User: The target is a MaoC-like domain-containing protein from Bacillales: MMIMGFIGQAIGVWFHPDQLLRFSVRFQAMTRPGESITIKGTVIGETDDTWKCQAFAVNEEGETKVSALFEVKKA

The starting binder is a nanobody: QVQLQESGGGLVQPGGSLRLSCAASGTLSSILGIGWYRQAPGKERELVASINIYGDTLYAESVEGRFTISRDNVKNTLYLQMNSLKPEDTAMYYCRDNTRGSWGQGTQVTVSS

Co-folded model of the target and the binder:
């Protein structure tokens, strides 16, 4: 649960929180105590009014903990 | 109040590199999310890259692996390192405070032989 919050937090500070329309996650692995987690995102598509994105929560060794798809309104 | 000013644009050959800078007049660390956008003539403005206060990065798929966004909170400057430039990267590039919706004035990048 804590790591899903990291991805949501990253989205809410990359963009304004009011821009988030859809958000879904897939858990891949549990985080361990002391791991550093970095969120990496990619804009993979768009509509007239939105960007479609994916995000990954990864540790320092490159292990993916969570993958996510999200969609944000264009400002 | 944070004002943003871009620099570093110019004319470059295909395959070349440029480094864009975006100087913030206030404290850059107070901006939660900041990014680079671009607009080519006759096209809509598109998101190129963003970085948040935690250092997390987001890239357009078309530039991932070629462009690197970074921020220097001591110098209050956002950077975009652009490598392996292509003619389709030609555009006006804008810095934007995604938290407040503030835009810079833009810097032109032209990739042409």
């Amino acid at each position: 649960m804590m790591i899903m919050g990291f991805i949501g937090q990253a989205i809410g500070v990359w963009f304004h929180p009011d821009q988030l329309l859809r958000f879904s996650v897939r858990f891949q692995a549990m985080t361990r105590p002391g791991e550093s987690i970095t969120i990496k995102g990619t804009v993979i598509g768009e509509t007239d009014d939105t960007w479609k994105c994916q995000a990954f929560a990864v540790n320092e060794e490159g292990e993916t903990k969570v993958s996510a798809l999200f969609e944000v309104k264009k400002a | 109040q944070v004002q943003l000013q871009e620099s570093g644009g110019g004319l470059v050959q295909p395959g070349g590199s440029l480094r864009l800078s975006c100087a913030a007049s206030g404290t850059l660390s107070s901006i939660l999310g900041i990014g680079w956008y671009r607009q080519a003539p006759g096209k809509e403005r598109e998101l190129v890259a963003s970085i948040n206060i935690y250092g997390d990065t987001l890239y357009a798929e078309s530039v991932e692996g070629r462009f690197t966004i970074s921020r220097d909170n001591v110098k209050n400057t956002l950077y975009l390192q652009m490598n392996s430039l292509k003619p389709e990267d030609t555009a006006m590039y804008y810095c934007r405070d995604n938290t407040r919706g503030s835009w810079g004035q833009g810097t032109q990048v032209t990739v042409s032989s």

How does it sit?

Reply: All structures and outcomes here are computed, not measured. Numbering is sequential along each chain. The binder's CDR2 loop pairs backbones with target Gly41 and Val43, like an extra strand, and covers target Val13, Trp14 and Phe15. In its framework, Tyr37 and Leu47 rest against target Trp51, and Glu44 forms a salt bridge with target Lys74.

User: The first round gives the binder phenylalanine in place of Leu32, valine in place of Asn52 and leucine in place of Asp56. The originals touch target Val13 or Trp14, and Asp56 also hydrogen-bonds to target Ile39's backbone. Is predicted affinity lost?

Reply: Yes, the predicted loss is large, with no reliable pose. Replacing two polar residues may remove needed hydrogen bonding. The starting design remains the running best.

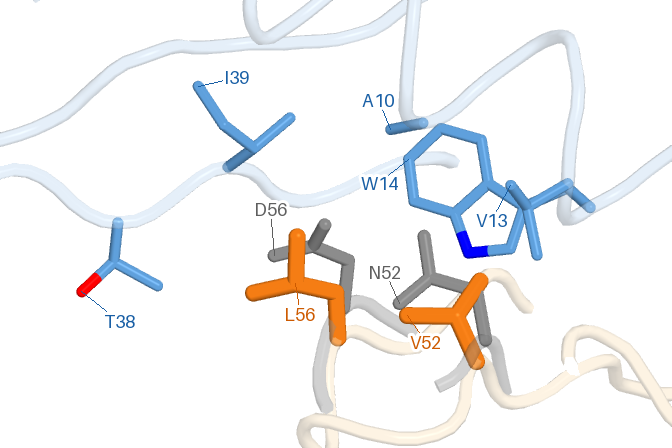
Leucine at 56 and valine at 52 near target Val13, Trp14 and Ile39, with old side chains gray, new ones orange and target residues blue. In every panel, a dashed line is a polar contact in that particular model; only those that persist from model to model count as bonds in the text.

User: Next come isoleucine in place of Leu28, alanine in place of Gly33 and asparagine in place of Gly101. Only Gly33 makes steady contact, a backbone bond to target Val13. Does the hold change?

Reply: It is predicted to improve, and these edits enter the running best. Ala33 lies against target Val13 and Trp14, while Tyr54 loses its bond to target Gln9. The added methyl may suit that nonpolar surface, but no edit is isolated.

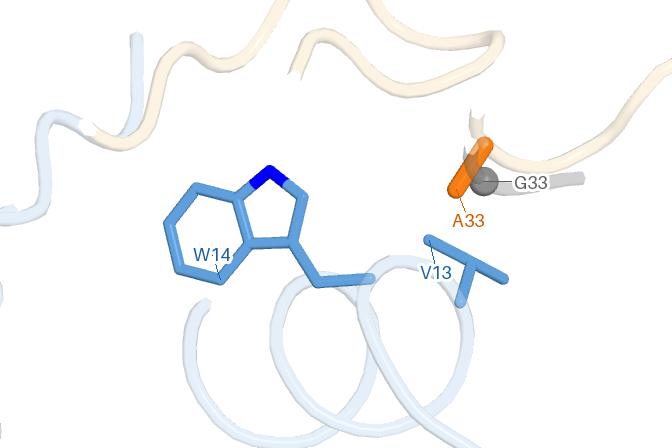
Alanine replacing Gly33 beside target Val13 and Trp14.

User: What's the verdict on alanine in place of Ser50, threonine in place of Asp56 and glycine in place of Tyr59? Ser50 grazes target Trp14, Asp56 touches target Ala10, Trp14 and Ile39, and Tyr59 pairs backbones with target Gly41 and Val43.

Reply: Unfavorable: much weaker predicted binding. Thr56 loses target Ala10 and the bond to target Ile39. Gly59 keeps the pairing, but its flexibility may loosen the strand.

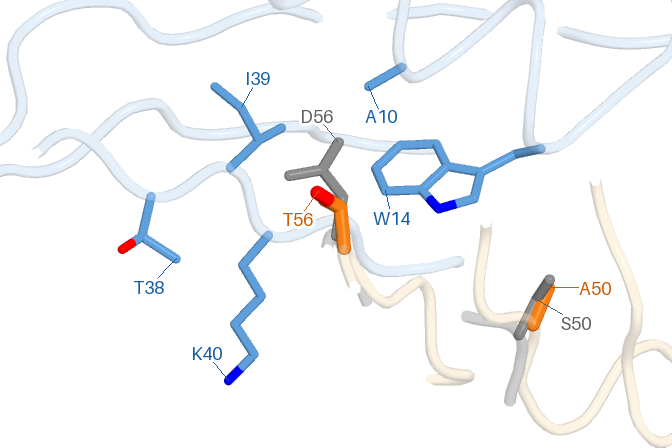
Threonine at 56 and alanine at 50 with target Ala10, Trp14 and Ile39.

User: Categorise threonine in place of Tyr54, phenylalanine in place of Asp56 and alanine in place of Tyr59. Tyr54 leans on target Gln9, Asp56 on target Trp14 and Ile39, and Tyr59 joins the strand pairing.

Reply: Strongly affinity-reducing in the prediction, which finds no dependable pose. Threonine may be too short to reach target Gln9, and phenylalanine lacks aspartate's polar end.

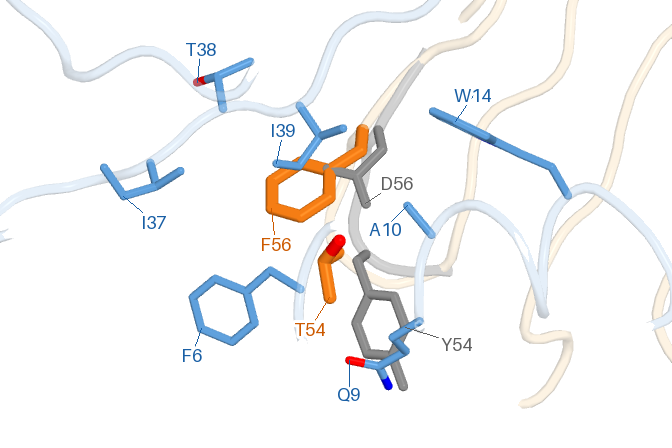
Phenylalanine at 56 and threonine at 54 near target Gln9, Trp14 and Ile39.

User: What would you expect from glycine in place of Ala33, isoleucine in place of Asp56 and glutamate in place of Thr57? Ala33 and Asp56 both touch target Trp14, and Thr57 pairs with target Ile39 and Gly41.

Reply: They are predicted to weaken binding. Gly33 regains its bond to target Val13 and Ile56 reaches target Phe6, but positions 56 and 57 both stop bonding to target Ile39. Extra nonpolar contact may not compensate. The round two design stays.

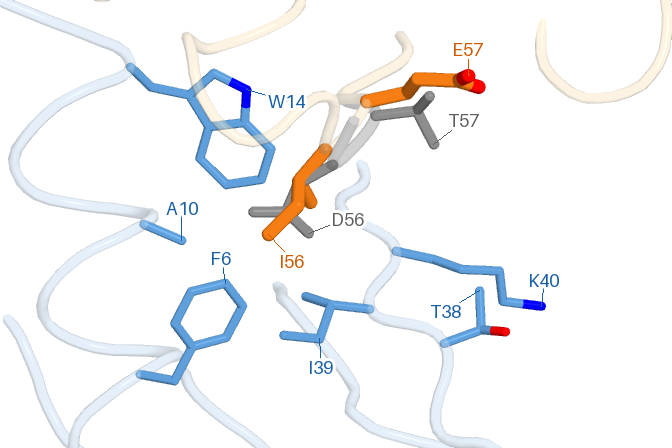
Isoleucine at 56 and glutamate at 57 near target Phe6, Trp14 and Ile39.

User: Take arginine in place of Ser50, tryptophan in place of Tyr59 and methionine in place of Arg96. Ser50 brushes target Trp14, Tyr59 pairs with the strand, and Arg96 skims target Ala75. Does computed affinity drop?

Reply: No, predicted affinity is about the same, and the edits aren't kept. Arg50 bonds to target Trp14's backbone, Trp59 preserves the pairing, and Met96 has no lasting contact. Another large aromatic seems tolerable at 59.

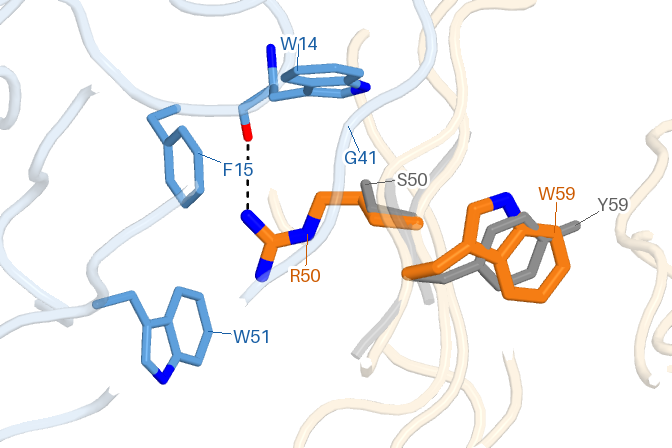
Tryptophan at 59 and arginine at 50 with target Trp14, Phe15 and Gly41.

User: With phenylalanine in place of Tyr54, glutamine in place of Thr57 and histidine in place of Tyr59, does it hold differently? The first touches target Gln9, and the others pair with the target strand.

Reply: Yes, the modelled hold is far weaker, without a credible pose. Tyr54's hydroxyl or the larger ring at 59 could matter, but the contacts can't say.

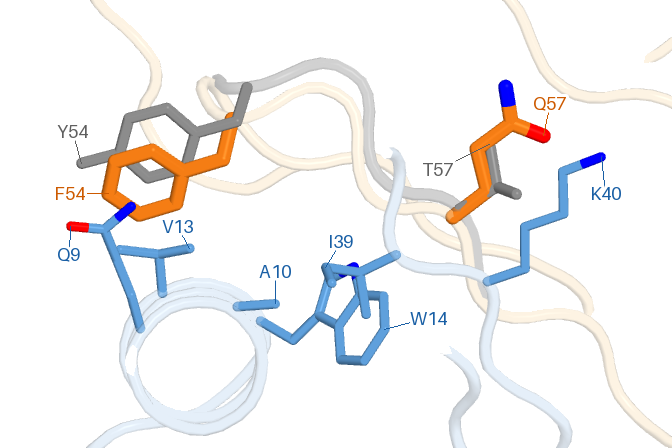
Phenylalanine at 54 and glutamine at 57, laid onto the earlier pose near target Gln9 and Ile39.

User: Your verdict on phenylalanine in place of Leu32, methionine in place of Asn52 and alanine in place of Asp56? Leu32 grazes target Val13, Asn52 covers target Val13 and Trp14, and Asp56 bonds to target Trp14 and Ile39.

Reply: Very unfavorable, as computed. Phe32 still only grazes, Met52 shifts to target Ala10, and Ala56 loses both bonds. Tyr37 also leaves target Trp51, suggesting that the small polar residues help seat the whole binder.

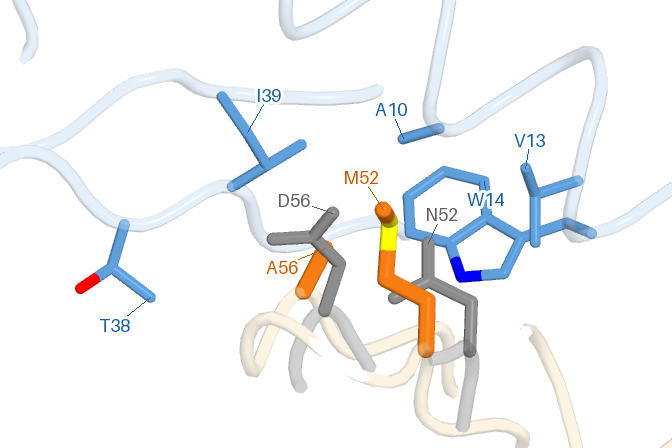
Alanine at 56 and methionine at 52 near target Ala10, Val13 and Trp14.

User: How would you class proline in place of Leu32 with isoleucine in place of Leu58? Leu32 skims target Val13, while Leu58 nestles among target Trp14, Phe15 and Gly41 through Val43.

Reply: Affinity-reducing, by prediction. Both keep their partners, so contacts explain little. Proline may strain CDR1, or isoleucine's branching may fit less well.

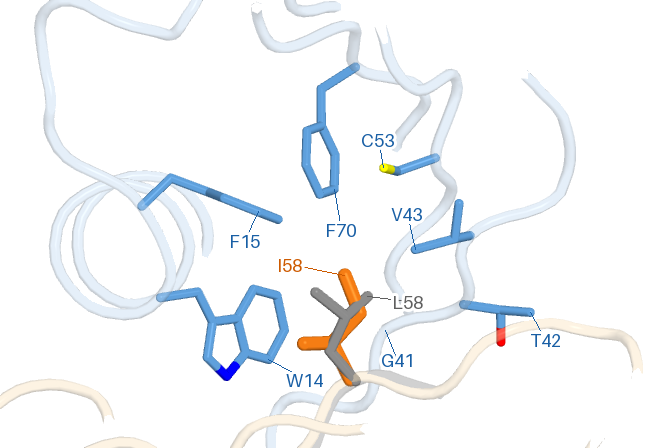
Isoleucine replacing Leu58 among target Trp14, Phe15 and Val43.

User: What should methionine in place of Ile34 and glutamate in place of Thr57 do? Ile34 has no steady target contact, and Thr57 pairs with target Ile39 and Gly41.

Reply: They are expected to strengthen binding, so both join the running best. Glu57 pairs only with target Gly41, while Leu32 regains target Val13 and Leu47 regains target Val43. Met34 might adjust the fold from within. Glu57 also featured in round five's setback, so it can't be credited alone.

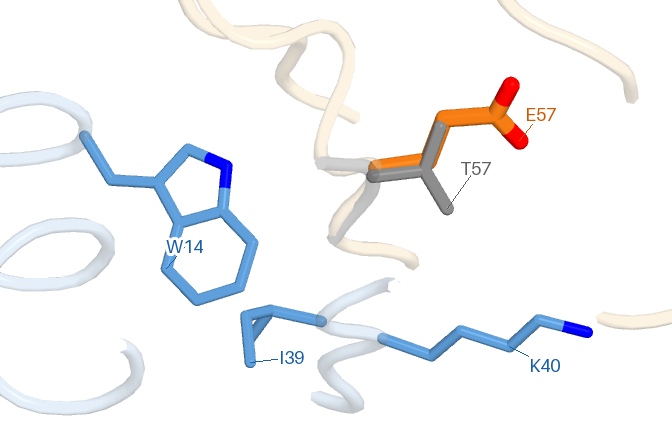
Glutamate replacing Thr57 near target Trp14, Ile39 and Lys40.

User: Does tyrosine in place of Glu57 with glutamine in place of Tyr59 cost predicted affinity? Both originals pair with the target strand.

Reply: Yes, a great deal in the prediction. The pairing survives, and Tyr57 even adds target Ile39 and Lys40, but Leu32 leaves target Val13 and Tyr37 leaves target Trp51. Losing the large ring at 59 may shift the binder.

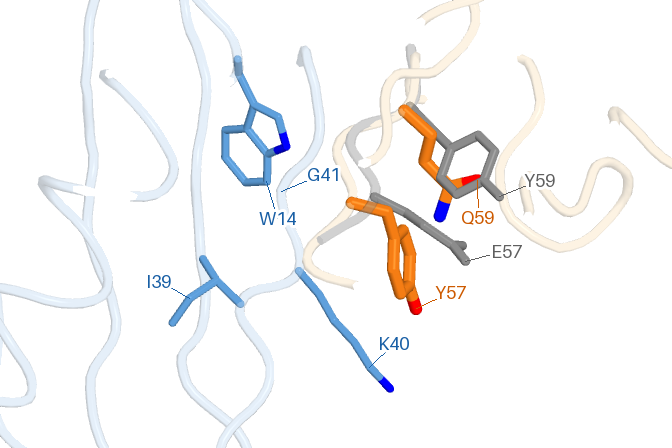
Tyrosine at 57 and glutamine at 59 beside target Ile39, Lys40 and Gly41.

User: If we swap in arginine in place of Ile31, glycine in place of Ala33 and asparagine in place of Arg100, does the grip change? Only Ala33 touches the target, at Trp14.

Reply: It is predicted to weaken. Gly33 merely brushes target Val13, and the others stay out of contact. The lost methyl or a charge that disturbs CDR1 could be responsible.

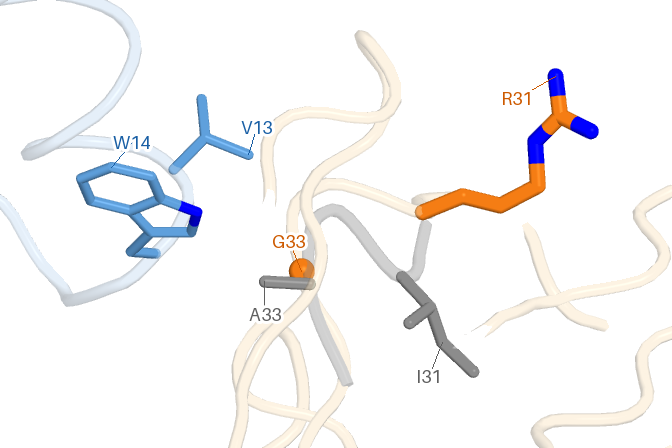
Glycine at 33 and arginine at 31 with target Val13 and Trp14.

User: And the verdict on valine in place of Asn52, tryptophan in place of Asp56 and histidine in place of Glu57? The first two flank target Trp14, and Glu57 pairs with target Gly41.

Reply: Unfavorable, with a large predicted loss. Val52 and His57 keep their partners. Trp56 reaches target Phe6 and Thr38 but no longer lies against target Trp14, and Tyr37 leaves target Trp51. Its bulk may push the loop aside.

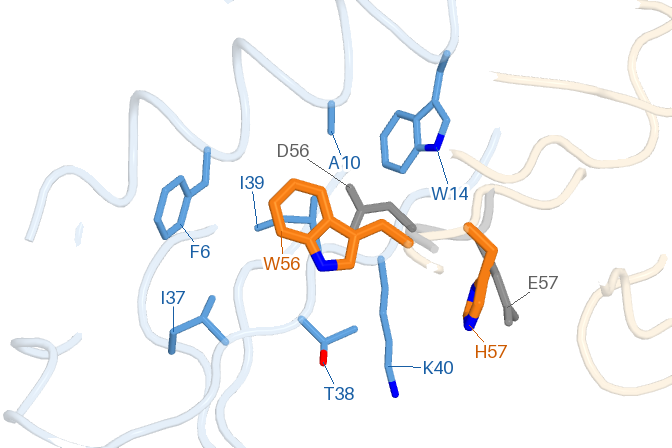
Tryptophan at 56 and histidine at 57 near target Phe6, Trp14 and Thr38.

User: Categorise valine in place of Ala33 with valine in place of Ile51. Ala33 rests on target Trp14, which Ile51 only grazes.

Reply: Sharply affinity-reducing by computation, with no settled pose. A branched side chain may not fit at 33, though shortening Ile51 could also unsettle CDR2.

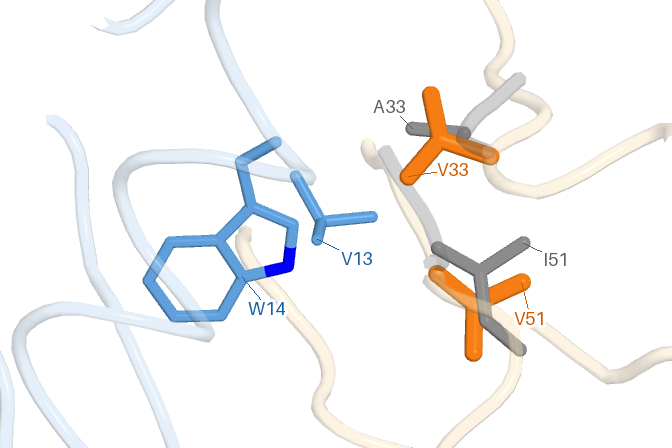
Valines at 33 and 51 near target Val13 and Trp14.

User: What do you expect of leucine in place of Tyr54 and proline in place of Tyr59? Tyr54 covers target Gln9 and Val13, and Tyr59 pairs with target Gly41 and Val43.

Reply: Binding is predicted to be much weaker, and no trustworthy pose emerges. Proline lacks the backbone hydrogen that strand pairing uses, a plausible cause alongside the lost ring at 54.

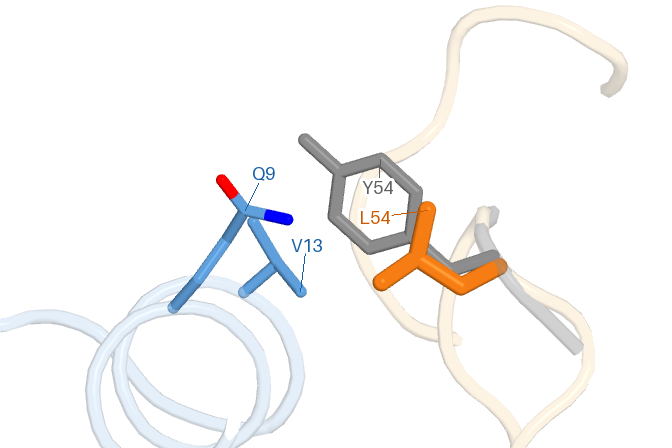
Leucine replacing Tyr54, laid onto the earlier pose beside target Gln9 and Val13.

User: Is modelled affinity lost with arginine in place of Asn52, phenylalanine in place of Tyr54 and glutamate in place of Asn98? Asn52 and Tyr54 share target Val13, and Asn98 skims target Trp14.

Reply: Yes, heavily, by prediction, and the pose is uncertain. Arginine may be too long and charged for this nonpolar patch. The round ten design remains the running best.

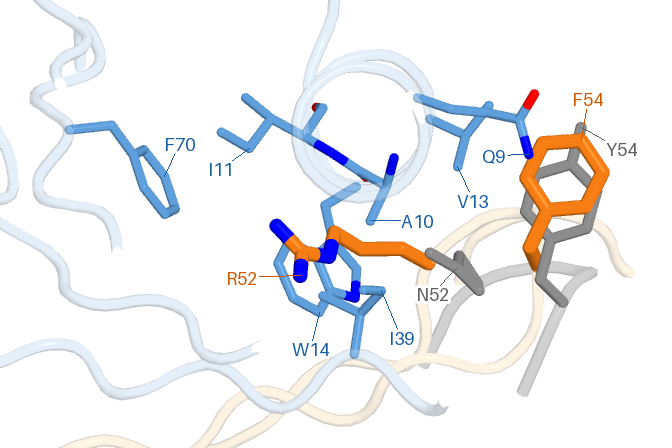
Phenylalanine at 54 and arginine at 52, laid onto the earlier pose near target Gln9, Val13 and Trp14.

User: Does the hold change with glycine in place of Ala33, threonine in place of Ile53 and asparagine in place of Arg100? Ala33 touches target Trp14, and the others have no steady partner.

Reply: Yes, it is modelled as stronger, making this the running best. Gly33 grazes target Val13 and Trp14. Ser50 now bonds to target Trp14's backbone and Arg96 to target Gln19, while Leu58 reaches target Phe70. Round twelve shares two of these edits, so the difference lies in gaining Thr53, keeping Ile31, or both. Neither touches the target steadily, so the effect is probably indirect.

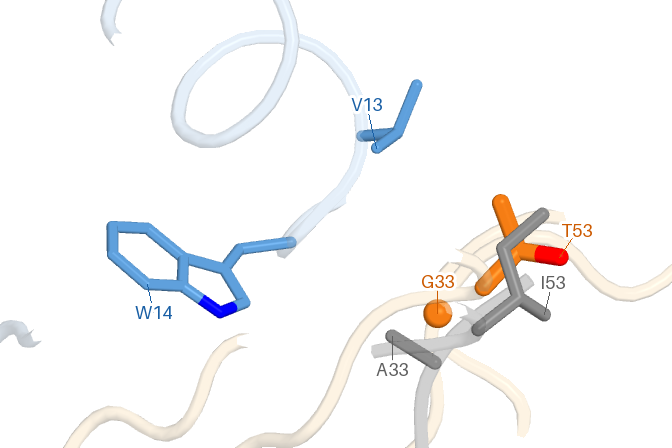
Glycine at 33 and threonine at 53 with target Val13 and Trp14.

User: What's the verdict on lysine in place of Asn52, aspartate in place of Glu57 and phenylalanine in place of Leu58? Asn52 bonds to target Ala10's backbone, Glu57 pairs with target Gly41, and Leu58 sits among target Trp14, Phe15, Val43 and Phe70.

Reply: Far weaker predicted binding, with no convincing pose. Lysine may overshoot asparagine's bond, and phenylalanine may crowd the pocket.

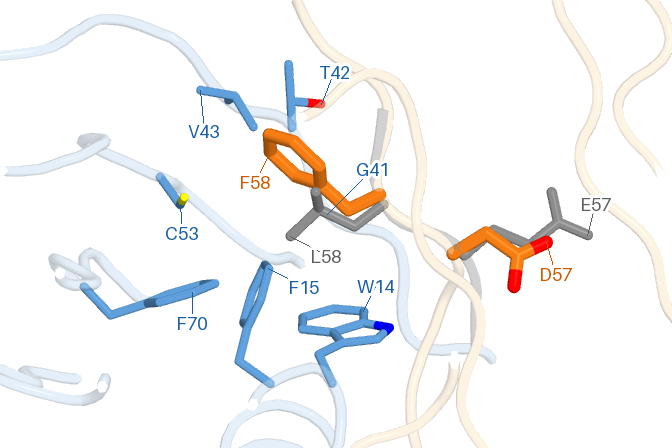
Phenylalanine at 58 and aspartate at 57, laid onto the earlier pose near target Trp14, Phe15 and Phe70.

User: Which design is best overall?

Reply: The one from round seventeen: QVQLQESGGGLVQPGGSLRLSCAASGTISSILGMGWYRQAPGKERELVASINTYGDELYAESVEGRFTISRDNVKNTLYLQMNSLKPEDTAMYYCRDNTNNSWGQGTQVTVSS

It carries Ile28, Met34, Thr53, Glu57, Asn100 and Asn101, with glycine restored at 33. Its interface is confidently modelled, and predicted binding is far better than at the start.

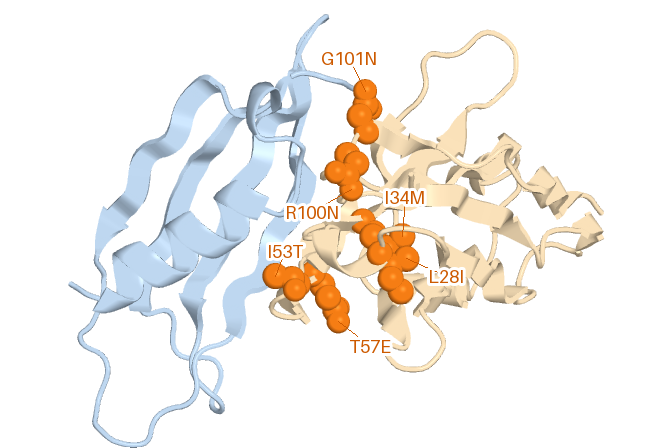
The final complex, target pale blue and binder pale orange, with side chains that differ from the start as orange spheres.

User: So what does this target want from a binder?

Reply: The predictions favor a CDR2 that pairs backbones with target Gly41 and Val43, with leucine at 58 filling the pocket by target Trp14, Phe15 and Phe70. They favor small polar Asn52 and Asp56 around target Trp14, Tyr54 against target Gln9 and Val13, a large aromatic at 59, and glycine or alanine at 33. Framework Tyr37 and Leu47 cover target Trp51, and Glu44 meets target Lys74, though these were never varied.

They argue against nonpolar swaps at 52 and 56, long charged side chains at 52, replacing Tyr54 or Leu58, and proline in the paired strand. The gains come with modest edits around an intact core. Since edits always came in groups, each single-position preference remains an inference.